Interviewer: The target is the flagellar protein FlhE from Yersinia enterocolitica: SGSWVADDIGITQSVRGVAISAKPLQSPVALAQDNARIVSISWRYQLMSAAPDGLQVKLCTPTRCMPLEGGSGLSRGLAGEAAATQLTFIYFIAGKGRVNPPLQVINHQVIVNYR

The starting antibody Fv, numbered sequentially along its heavy (HC) and light (LC) chains, is: VH: QVQLVQSGAEVKKPGSSVKVSCKASGGSISDNVINWVRQAPGQGLEWMGGIDPIYGWRNYAQKFQGRVTITADKSTSTAYMELSSLRSEDTAVYYCARDRGEPAAFSANYDVWGQGTTVTVSS VL: QSVLTQPPSASGTPGQRVTISCSGSSSDDGIDNFNWYQQLPGTAPKLLIYDNDDRLSGVPDRFSGSKSGTSASLAISGLQSEDEADYYCAALDIDRLSGVFGGGIKLTVL

Designer: All structures and outcomes here are computed predictions, plausible but unconfirmed by measurement.

Interviewer: The first trial changes LC asparagine 52 and LC isoleucine 94 to glutamate. What happens?

Designer: LC Asn52, in CDR-L2, grazes target Lys96, while LC Ile94, in CDR-L3, rests against target Phe92. The pair is predicted to impair binding severely. LC Glu94 still meets Phe92 and hydrogen-bonds to target Gln56, but LC Asn33 loses its bond to target Gly95. Charge beside an aromatic ring may be costly, though either mutation could contribute.

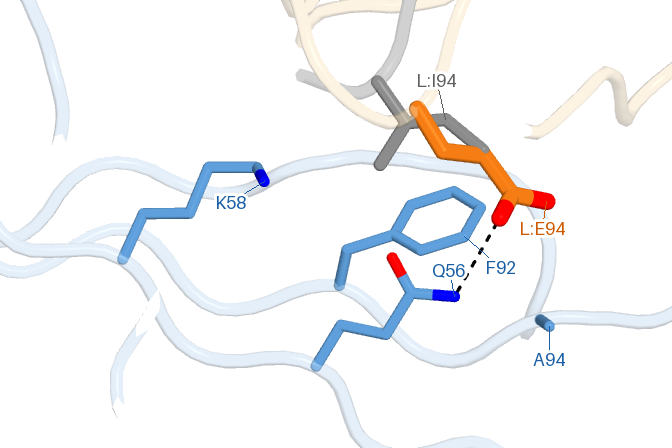
LC isoleucine 94 to glutamate near target Gln56 and Phe92, with the old side chain gray, the new one orange and target residues blue. These views use one predicted model apiece and draw its polar contacts as dashes; the description keeps to bonds found in a majority of the models.

Interviewer: What about LC asparagine 52 to aspartate alone?

Designer: The asparagine only skims target Lys96, and replacing it is predicted to be neutral. Aspartate is just as peripheral, probably too loosely engaged for its charge to matter. The starting design stays.

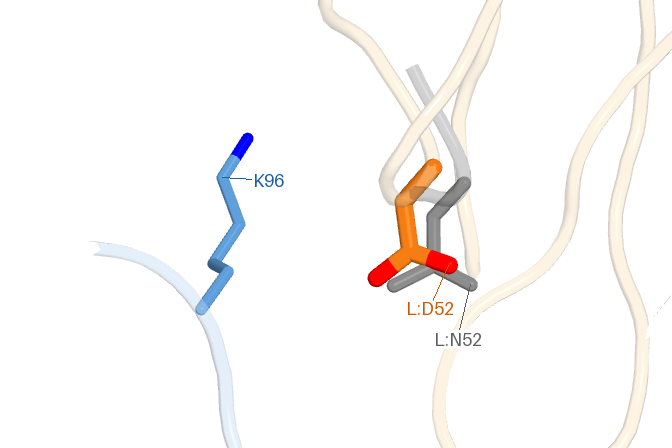
LC asparagine 52 to aspartate, with target Lys96.

Interviewer: And HC aspartate 52 to valine?

Designer: This CDR-H2 aspartate hardly reaches target Ser21. The mutation is predicted to improve binding, giving the best design so far. Valine makes no lasting target contact, but HC Trp57 leaves target Ile90 and gains Pro24, Thr61 and Pro62. Removing the charge may let that nearby ring settle differently.

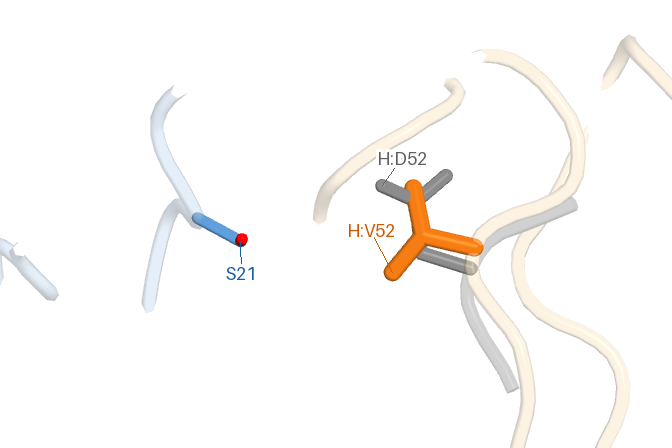
HC aspartate 52 to valine, with target Ser21.

Interviewer: On that background, how does LC isoleucine 94 to aspartate fare?

Designer: Isoleucine lies against target Phe92, and the swap is predicted to be deleterious. Aspartate forms a salt bridge with target Lys58 but abandons Phe92. The nonpolar contact seems worth more, so isoleucine stays.

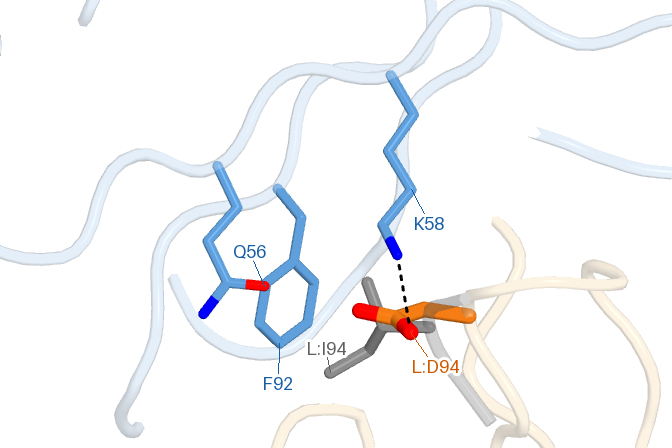
LC isoleucine 94 to aspartate, with target Lys58 and Phe92.

Interviewer: Suppose HC alanines 104 and 105 both change to serine?

Designer: In CDR-H3, HC Ala104 pairs backbones with target Ser21, and HC Ala105 touches target Val18. Binding is predicted to be essentially unchanged, so neither mutation is kept. HC Ser104 adds a hydrogen bond to the Ser21 backbone, while HC Ser105 sits more loosely on Val18. Gain and loss may cancel.

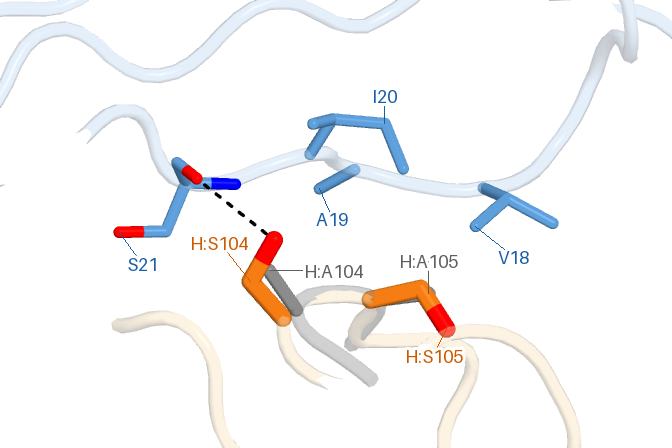
HC alanines 104 and 105 to serine, with target Val18 through Ser21.

Interviewer: What does HC tryptophan 57 to phenylalanine do?

Designer: This CDR-H2 tryptophan spans target Pro24, Cys60 through Pro62, and Gln86 through Thr88. Phenylalanine is predicted to impair binding. It covers target Cys60, Thr88 and Ile90, and framework residues HC Tyr60 and Gln65 lose contacts with the target's Pro62–Thr63 loop. The smaller, purely nonpolar ring apparently cannot compensate for its reduced reach.

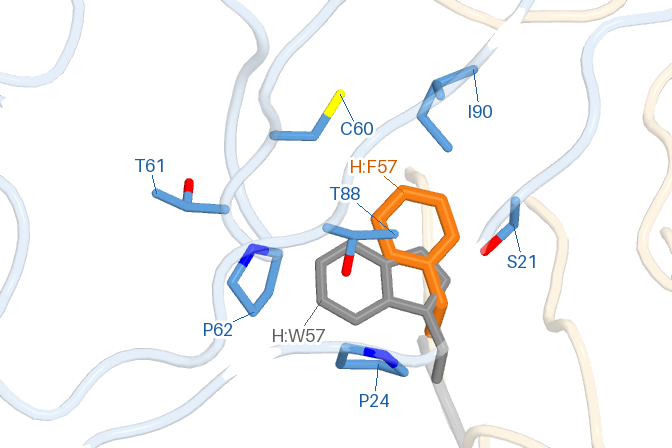
HC tryptophan 57 to phenylalanine, with target Cys60, Pro62, Thr88 and Ile90.

Interviewer: And LC leucine 92 to tryptophan?

Designer: The leucine, in CDR-L3, just brushes target Ala19. This mutation is predicted to be strongly deleterious. Tryptophan does settle against Ala19, but HC Trp57 loses target Pro24, Thr61 and Pro62. The added bulk may shift how the whole antibody sits.

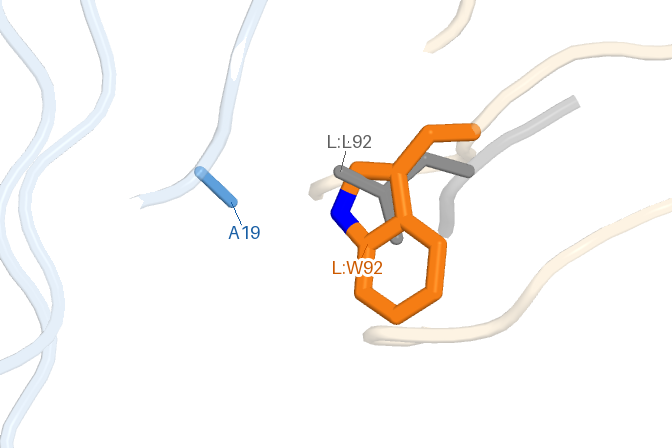
LC leucine 92 to tryptophan, with target Ala19.

Interviewer: How about HC alanine 104 to threonine?

Designer: Alanine touches target Ser21 and shares a backbone hydrogen bond with it. Threonine is predicted to improve binding slightly and joins HC Val52 in the best design so far. Both contacts persist, while HC Tyr55 gains a bond to the backbone of target Lys23 and HC Phe106 closes against target Ala19. Branched threonine favors extended backbones, which may steady the pairing with this target strand.

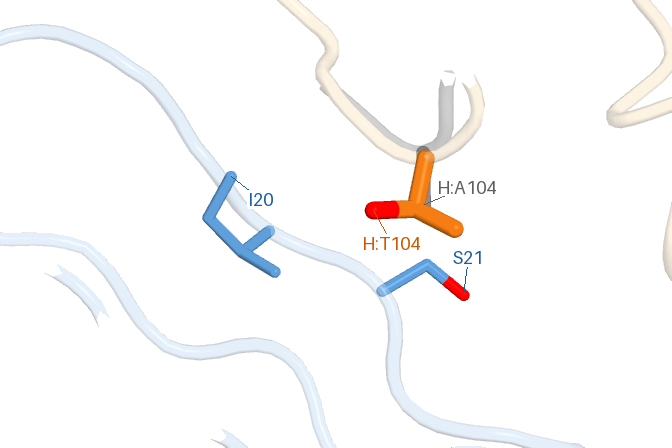
HC alanine 104 to threonine, with target Ile20 and Ser21.

Interviewer: What follows from HC phenylalanine 106 to tryptophan?

Designer: This CDR-H3 residue pairs backbones with target Ala19 and contacts both Ala19 and Ser21. The change is predicted to be neutral and is not kept. Tryptophan preserves the Ala19 contacts and hydrogen-bonds to Ser21, but losing the bond between HC Tyr55 and target Lys23 may offset that.

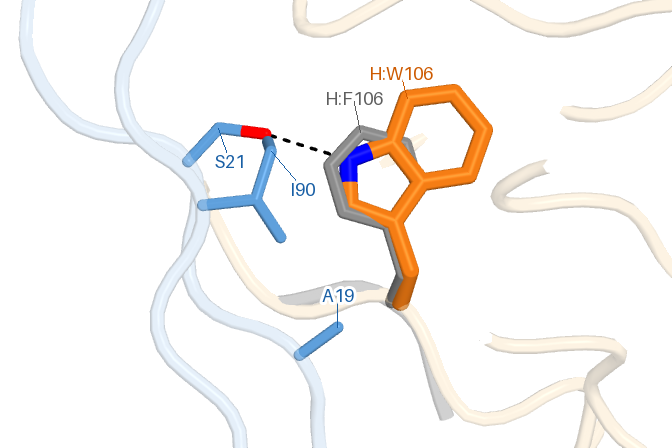
HC phenylalanine 106 to tryptophan, with target Ala19, Ser21 and Ile90.

Interviewer: Take HC tyrosine 55 to aspartate with HC arginine 58 to leucine. What then?

Designer: Both sit in CDR-H2, the tyrosine along target Ala22, Lys23 and Pro24, the arginine at the fringe of target Pro62. Together the mutations are predicted to impair binding. HC Asp55 retains only Pro24, and HC Leu58 stays marginal. Losing the ring's broad surface is the likelier cause, though this trial cannot separate them.

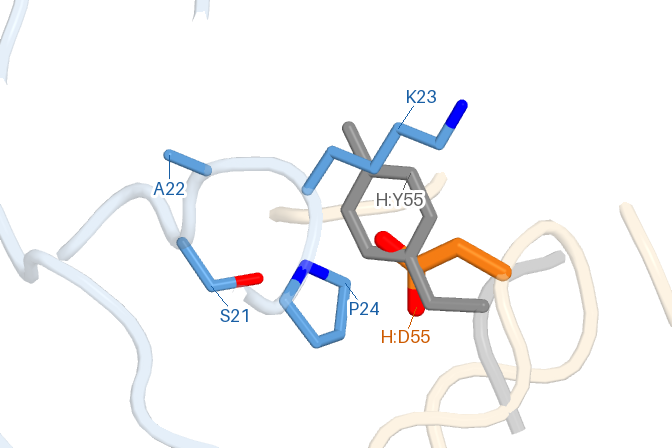
HC tyrosine 55 to aspartate, with target Ala22, Lys23 and Pro24.

Interviewer: And HC tryptophan 57 to histidine with LC aspartate 32 to tyrosine?

Designer: The tryptophan covers its wide patch, while LC Asp32, in CDR-L1, touches target Ala94 and bonds to the Gly95 backbone. The combination is predicted to be neutral, and neither is retained. HC His57 keeps target Pro24 and Thr88 and hydrogen-bonds to Ser21. LC Tyr32 disengages, but LC Gly30 pairs backbones with Gly95. These new bonds may make up for the lost contacts.

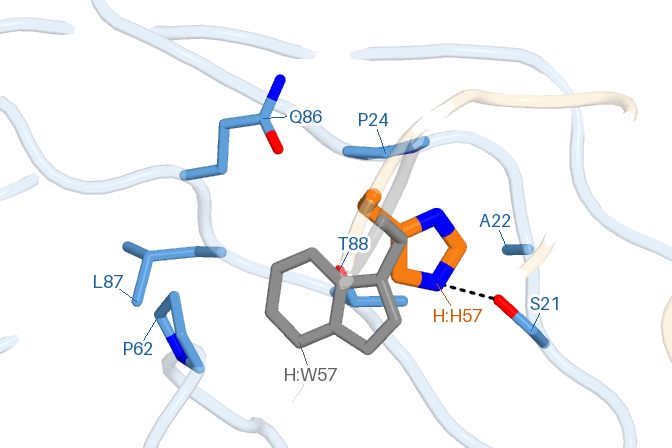
HC tryptophan 57 to histidine, with target Ser21, Pro24 and Thr88.

Interviewer: With HC Thr104 in place, what does HC tryptophan 57 to phenylalanine give?

Designer: Tryptophan still reaches across target Pro24, Pro62 and Thr88, and its replacement is again predicted to be deleterious. Phenylalanine holds only Pro24 and Thr88. Unlike histidine, its ring cannot form a compensating hydrogen bond, which might explain the difference.

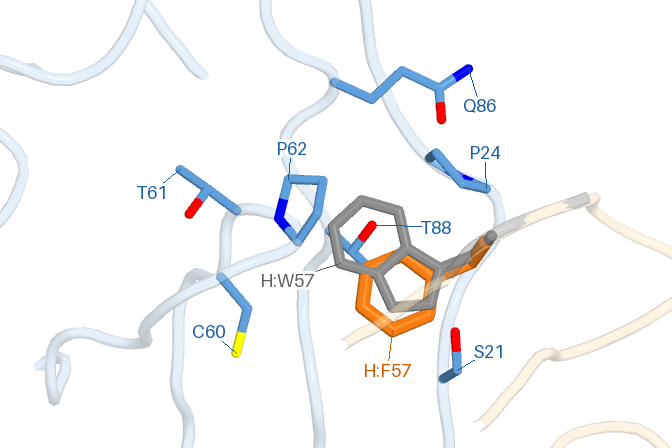
HC tryptophan 57 to phenylalanine, with target Pro24, Pro62 and Thr88.

Interviewer: What about LC leucine 97 to asparagine?

Designer: This CDR-L3 leucine leans on target Ile90. Asparagine is predicted to impair binding. It still meets Ile90 and hydrogen-bonds to target Lys58, but HC Tyr55 and Tyr60 lose bonds to the target backbone. A polar amide is probably a poorer partner for Ile90.

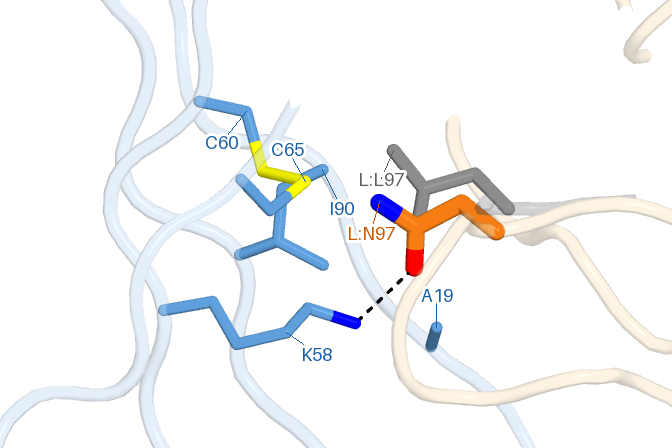
LC leucine 97 to asparagine, with target Lys58 and Ile90.

Interviewer: How does HC arginine 58 to proline fare with HC phenylalanine 106 to tryptophan?

Designer: The arginine grazes target Pro62, and the phenylalanine lies on target Ala19 and Ser21. The pair is predicted to be slightly beneficial, and both enter the best design so far. HC Trp106 hydrogen-bonds to Ser21, HC Trp57 bonds to target Thr88, and HC Tyr60 nestles against target Pro62 and Thr63. HC Pro58 makes little contact but may stiffen its loop. Since HC Trp106 alone looks neutral, the gain could come from proline or from the combination.

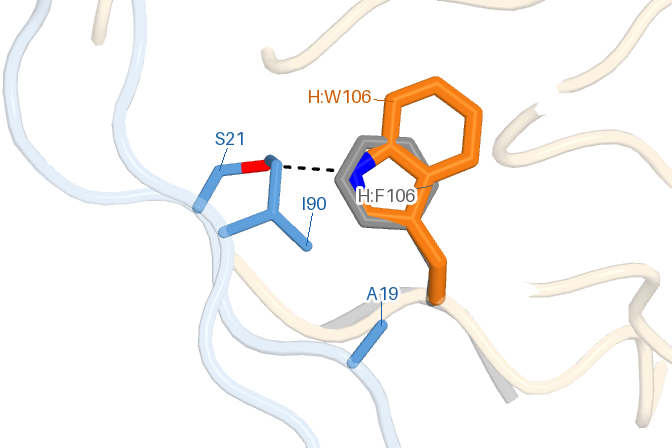
HC phenylalanine 106 to tryptophan, with target Ala19 and Ser21.

Interviewer: And LC aspartate 32 to leucine with LC arginine 96 to tryptophan?

Designer: The aspartate touches target Phe92 and Ala94 and bonds to Gly95, while the arginine, in CDR-L3, scarcely meets target Cys65. Binding is predicted to stay about level, so neither is adopted. LC Leu32 has no stable contact, and LC Trp96 only skims target Thr63. LC Ile31 picks up Ala94, perhaps cushioning the loss.

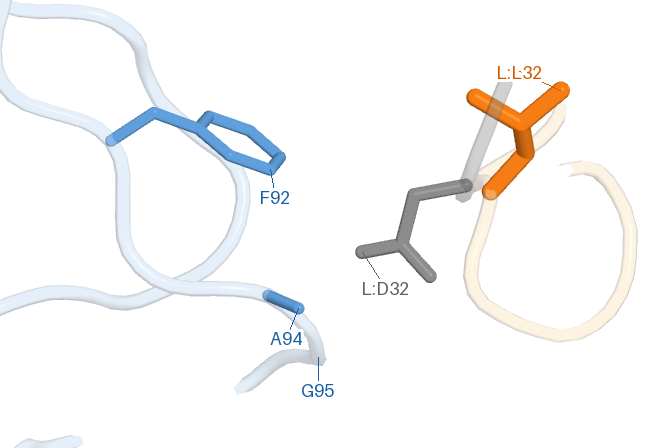
LC aspartate 32 to leucine, with target Phe92, Ala94 and Gly95.

Interviewer: Which design ranks highest overall?

Designer: The one with HC Val52, Pro58, Thr104 and Trp106, which is predicted to bind far better than the start: VH: QVQLVQSGAEVKKPGSSVKVSCKASGGSISDNVINWVRQAPGQGLEWMGGIVPIYGWPNYAQKFQGRVTITADKSTSTAYMELSSLRSEDTAVYYCARDRGEPTAWSANYDVWGQGTTVTVSS VL: QSVLTQPPSASGTPGQRVTISCSGSSSDDGIDNFNWYQQLPGTAPKLLIYDNDDRLSGVPDRFSGSKSGTSASLAISGLQSEDEADYYCAALDIDRLSGVFGGGIKLTVL

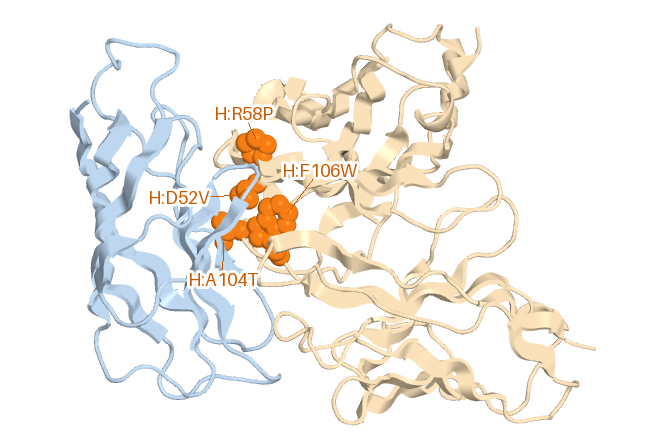
The whole final complex, with the target pale blue, the binder pale orange and side chains that differ from the start as orange spheres.

Interviewer: So what does FlhE want from a binder?

Designer: The predictions favor backbone pairing with target Ala19 and Ser21, through threonine at HC 104 and a large aromatic at HC 106. They favor broad rings at HC Tyr55 and Trp57, over target Pro24, Pro62 and Thr88, with valine rather than aspartate nearby at HC 52.

Nonpolar LC Ile94 and Leu97 suit target Phe92 and Ile90. In the model, LC Asp53 and Asp54 form salt bridges with target Lys96, and LC Asp95 with target Lys58, though no trial varies them.

The predictions disfavor phenylalanine at HC 57, tryptophan's bulk at LC 92, and polar replacements at LC 94 or 97, even when these add a salt bridge or hydrogen bond.